The target is phosphoglycolate phosphatase from Chitinivorax, an enzyme that removes the phosphate from 2-phosphoglycolate. The site on it is a patch of helices and loops where small nonpolar side chains lie among charged ones.

Target sequence: MKLIMFDVDGTLVDSLHYDGALFCQAVHEVLGIAEIDPDWRNYTHVTSSGILEEIVWRAKDRSVRADEAVAVQRRFGLLMRQQHEAKPDQAQALPGALALFNALRQTAGVAVAIATGGWGPEARLKLQVAGYPIDGVPFAAACEAISRQDIMRLALARAKTSCGVSEFAEIAYVGDGHWDQVATRALGWRFIGIGATLRHQIKQDELWWLTPPSAQDILNGLQWSIT

Starting minibinder, 80 residues: SDRLYELVAEFVREAVEEFKDEPDADEYKREMGAGIEDFLERYRGEIKNLEDVYETVGYLKLAFLIGLRNVERRARAARQ

All structures and binding effects described here come from computation, and none has been measured.

At the start, the binder leans mainly on helix 3. Its Y59, L62, L65 and I66 cover a surface that includes the target's V64, V70, W119 and I146, while its R69 and R73 pair with the target's E53. Each design mutates the template, meaning the best binder so far.

The binder's R79, near the end of helix 3, has no lasting contact with the target. Where does R79→A land relative to the template?

Prediction: On par. Alanine makes no contact either, and a salt bridge from the binder's E18 to the target's R158 disappears at no apparent cost. The template keeps R79.

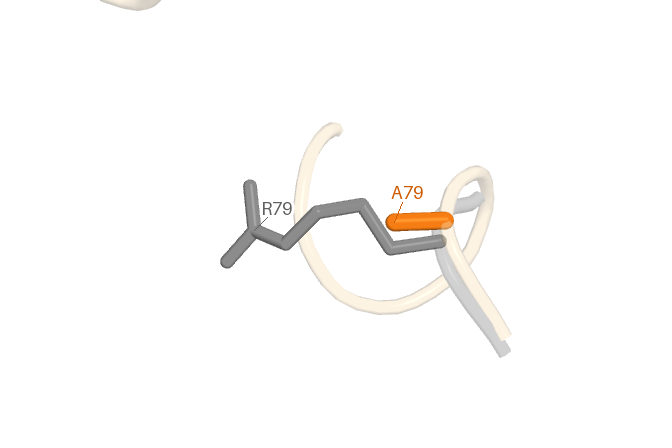
R79→A, with the old side chain gray and the new one orange; target residues, blue in close-ups, are too distant to appear here. In every panel, a dashed line is a polar contact in that particular model; the text follows the consensus of the predictions, so the two can differ.

The binder's E31, on helix 2, also sits clear of the target. Is E31→L an upgrade?

Prediction: Yes, a large one, and L31 joins the template. The leucine stays off the target, but helix 1 engages differently. The binder's D2 forms a salt bridge with the target's R74, its Y5 rests against that same arginine, and its V12 meets the target's A66. Meanwhile its E18 leaves the target's E144 and R158. Leucine may improve how the binder's helices fit together, positioning helix 1 indirectly.

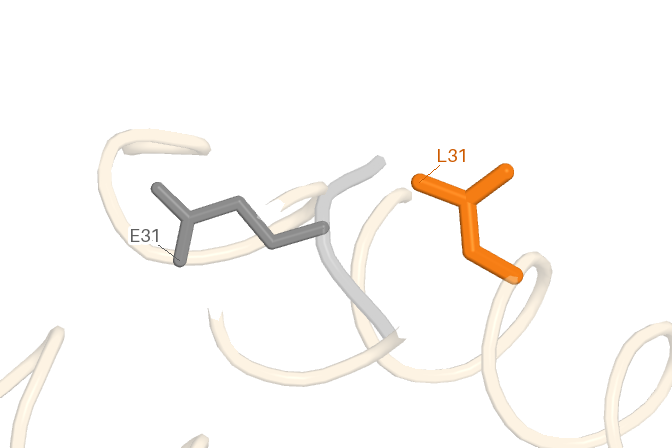
E31→L, with the old binder overlaid on the new pose and no target residue near enough to draw.

On helix 3, the binder's Y54 lies against the target's R124. Does Y54→F leave binding better or worse?

Prediction: Far worse, so Y54 stays. The ring still reaches R124, but the binder's D2, Y5 and V12 lose their new contacts. Removing the hydroxyl seems to unsettle helix 1, though the local contacts do not show why.

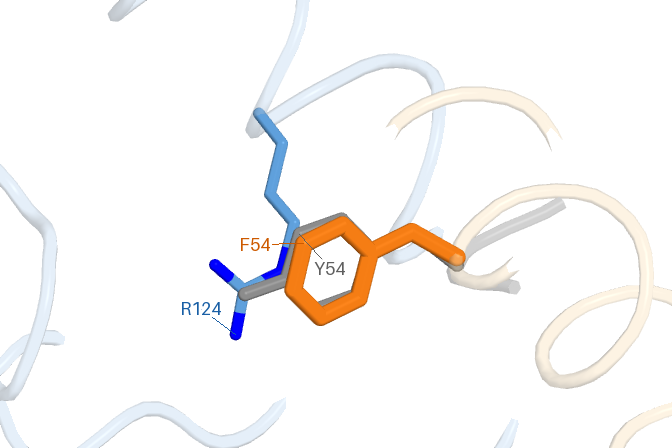
Y54→F beside the target's R124.

The binder's I66, on helix 3, nestles against the target's E53, V64, R65 and A66. Where does I66→E land against the template?

Prediction: Below it, and I66 is kept. Glutamate touches the target's V64, A66 and A69 but brings a negative charge close to its E53. The binder's N70 also loses its hydrogen bond to the target's V64 backbone. Repulsion and the cost of burying a charge are likely reasons.

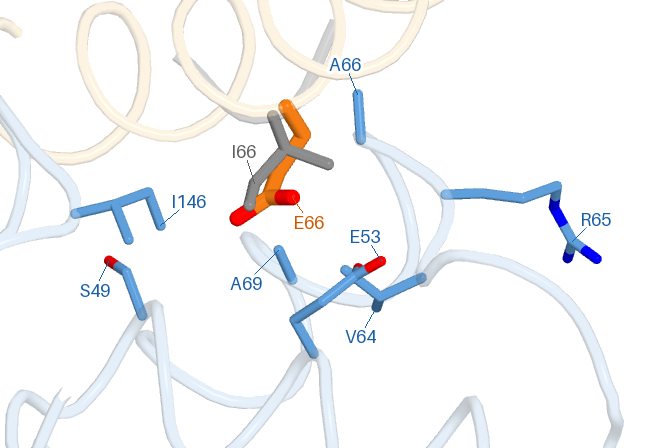
I66→E among the target's S49, E53, V64, R65, A66, A69 and I146.

On helix 1, the binder's Y5 rests on the target's R74. Is Y5→W an upgrade?

Prediction: No, a steep downgrade, and the mutation is dropped. Tryptophan finds no stable hold on the target, and the contacts from the binder's D2 and V12 vanish too. In this template, the larger ring may keep helix 1 from settling.

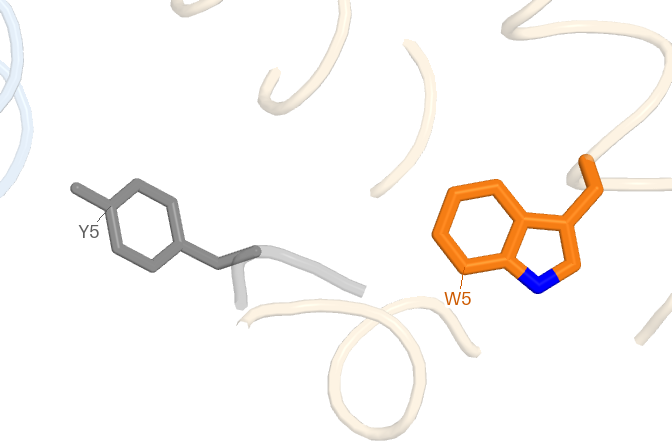
Y5→W, with the old binder overlaid on the new pose and no target residue within drawing range.

The binder's G58, on helix 3, only grazes the target's Q73, P121 and C143. Is binding better or worse with G58→S?

Prediction: Better, and S58 is carried forward with L31. Serine sits against the target's P121. Helix 1 also gains ground, with the binder's V12 reaching the target's D67 and V70, and its R13 reaching D67 too. A small side chain plausibly fills a gap, and replacing flexible glycine may steady the helix.

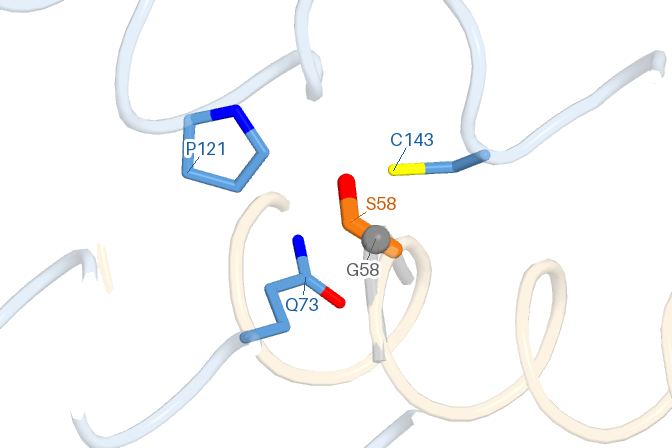
G58→S with the target's Q73, P121 and C143.

In this new template, the binder's Y54 still leans on the target's R124. Where does Y54→F land now?

Prediction: On par, so tyrosine remains. Phenylalanine touches the target's G120, P121 and R124, and the binder's L62 gains a backbone hydrogen bond with the target's C143. This time helix 1 holds on. The two templates differ only at position 58, suggesting that serine makes the pose more tolerant.

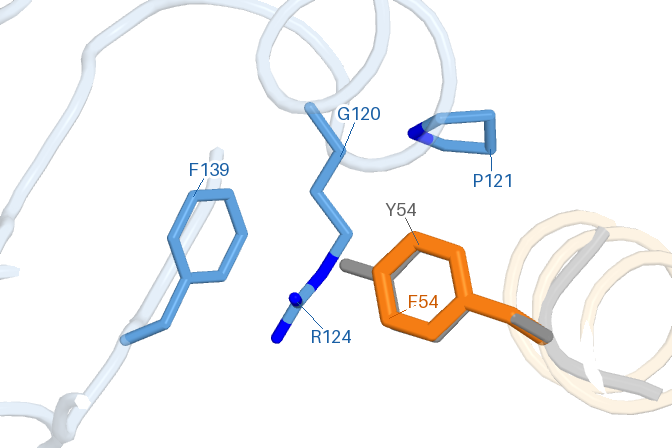
Y54→F with the target's G120, P121, R124 and F139.

The binder's E55, on helix 3, forms salt bridges with the target's R74 and R81 and touches its P121. Is E55→T an upgrade?

Prediction: No, a downgrade, and E55 stays. Threonine keeps the P121 contact, but a short, neutral side chain cannot replace the salt bridges. The binder's V12, R13 and V16 also lose contacts. These losses probably outweigh new contacts from its S58 and L62 to the target's C143.

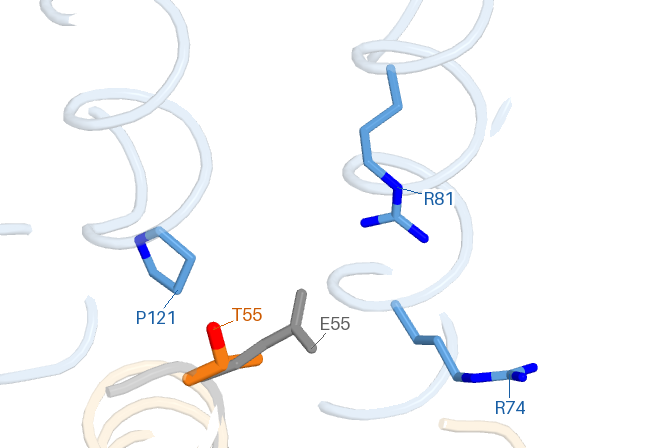
E55→T near the target's R74, R81 and P121.

At the start of helix 1, the binder's D2 pairs with the target's R74. Does the D2→E design hold the target more or less tightly than the template does?

Prediction: Neither; modelled binding looks about equal, and D2 is retained. Glutamate makes the same salt bridge, and the backbone bond between the binder's L62 and the target's C143 appears again. Either acidic side chain seems able to reach the arginine.

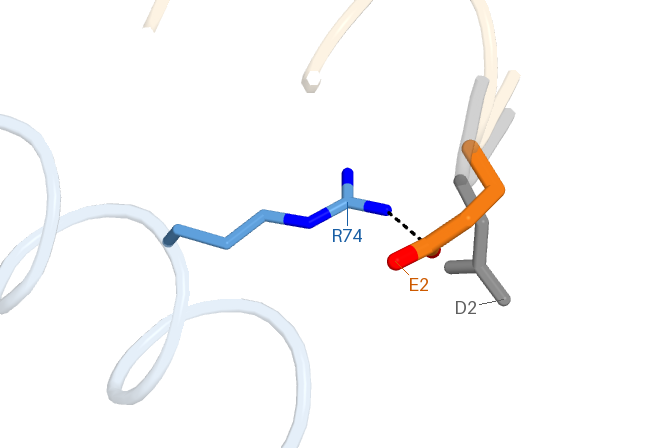
D2→E beside the target's R74.

Further along helix 1, the binder's R13 lies against the target's D67. Where does R13→L land relative to the template?

Prediction: Below it, so R13 is kept. Leucine still touches D67, but the binder's V16 loses that residue and its V12 loses the target's V70. A positive side chain probably suits this acidic neighbour better than a greasy one, even without a salt bridge.

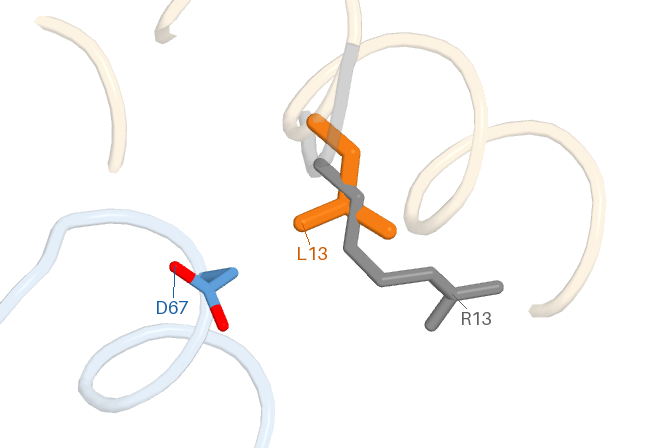
R13→L beside the target's D67.

The binder's E51, on helix 3, makes a salt bridge with the target's R81. Is E51→D an upgrade?

Prediction: No, more of a sidegrade, and the template stands. The shorter aspartate loses touch with the target. This bridge appears dispensable, perhaps because the binder's E55 also pairs with R81.

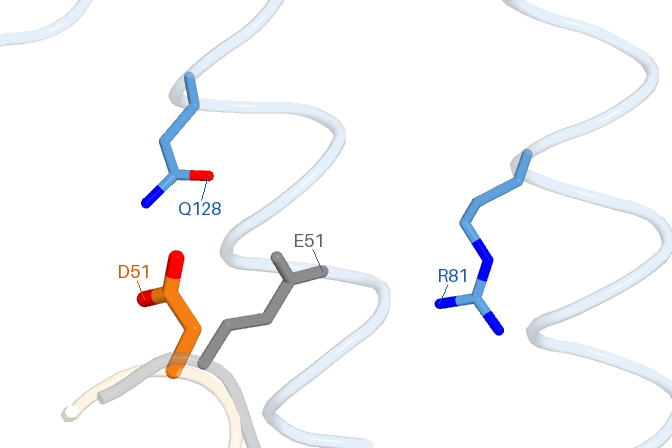
E51→D with the target's R81 and Q128.

The binder's L65, on helix 3, covers the target's loop residues E144, A145 and I146. Does L65→F leave binding better or worse?

Prediction: Neither; expected binding is much the same, and L65 stays. Phenylalanine covers the same residues, so the loop seems to accept either hydrophobic shape. Elsewhere, the binder's V16 picks up the target's R65, while its K61 slips off the target's C143.

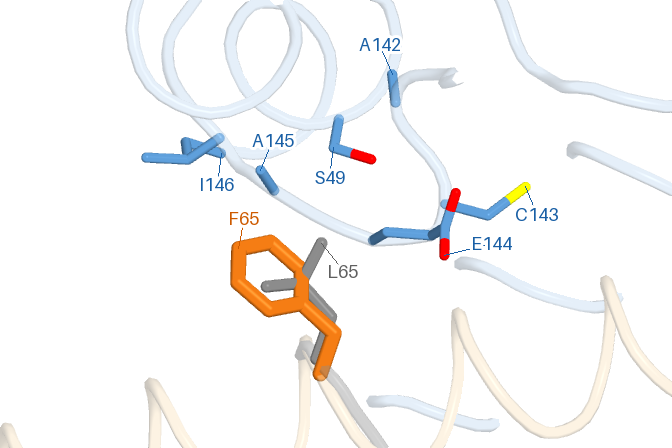
L65→F with the target's S49 and its loop from A142 to I146.

The binder's R79 is still out of contact in the current template. Where does R79→A land this time?

Prediction: On par again, and it is not adopted. Alanine touches nothing on the target and no other contact shifts, as expected for a position outside the interface.

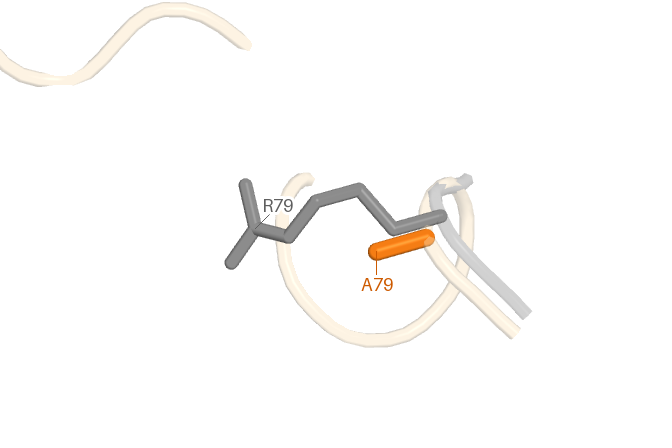
R79→A, with no target residue close enough to show.

The binder's Y5 still rests on the target's R74, now with S58 in the template. Is Y5→W an upgrade here?

Prediction: No, a sidegrade, so Y5 remains. Tryptophan now lies against the target's V70, A71 and R74, and the binder's L62 takes over from its Y59 in touching V70. The earlier loss therefore cannot be blamed on ring size alone. As with Y54→F, S58 seems to help the interface absorb a change.

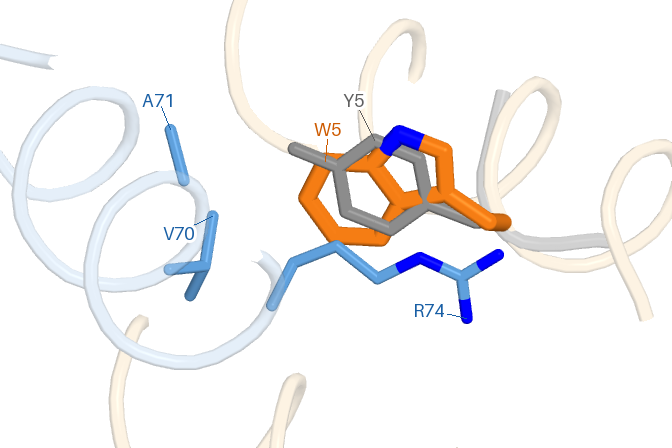
Y5→W with the target's V70, A71 and R74.

The binder's R73, on helix 3, has a salt bridge to the target's E53 and a hydrogen bond to its S63. Is binding better or worse with R73→K?

Prediction: Neither; computed binding is about level, and R73 stays. Lysine keeps the bridge but drops the hydrogen bond, and the binder's E51 parts from the target's R81. Positive charge may be all this position needs.

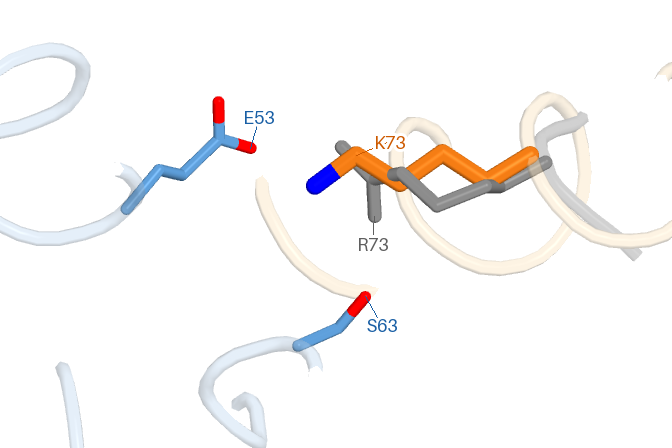
R73→K with the target's E53 and S63.

The best design overall carries E31→L and G58→S. It is predicted to bind far better than the start, and its interface is modelled with confidence.

Final sequence: SDRLYELVAEFVREAVEEFKDEPDADEYKRLMGAGIEDFLERYRGEIKNLEDVYETVSYLKLAFLIGLRNVERRARAARQ

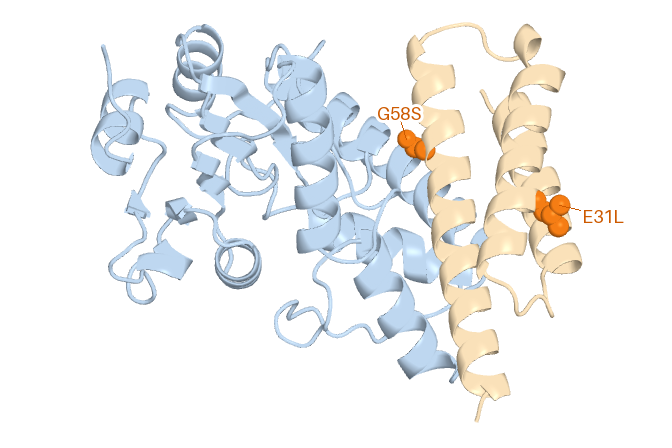
The final complex, with the target pale blue, the binder pale orange, and the mutated side chains L31 and S58 as orange spheres.

So what does this target want? The predictions favor a binder that engages it with both helix 3 and helix 1. On helix 3, the binder's Y59, L62, L65 and I66 form a largely hydrophobic centre, with phenylalanine also acceptable at 65; positions 59 and 62 go untested. Around that centre, the models favor serine over glycine at 58 and glutamate at 55 facing the target's R74 and R81, and they retain positive side chains at 69 and 73 facing its E53.

On helix 1, the favored design offers an acid at 2 and an aromatic ring at 5 to the target's R74, with valines at 12 and 16 and arginine at 13 around the target's D67. Leucine at binder position 31 appears to support this arrangement from outside the interface.

The predictions argue against an acid at binder position 66, threonine at 55 and leucine at 13. Tyrosine is the safer choice at 5 and 54, where the other rings tried are tolerated only once S58 is present.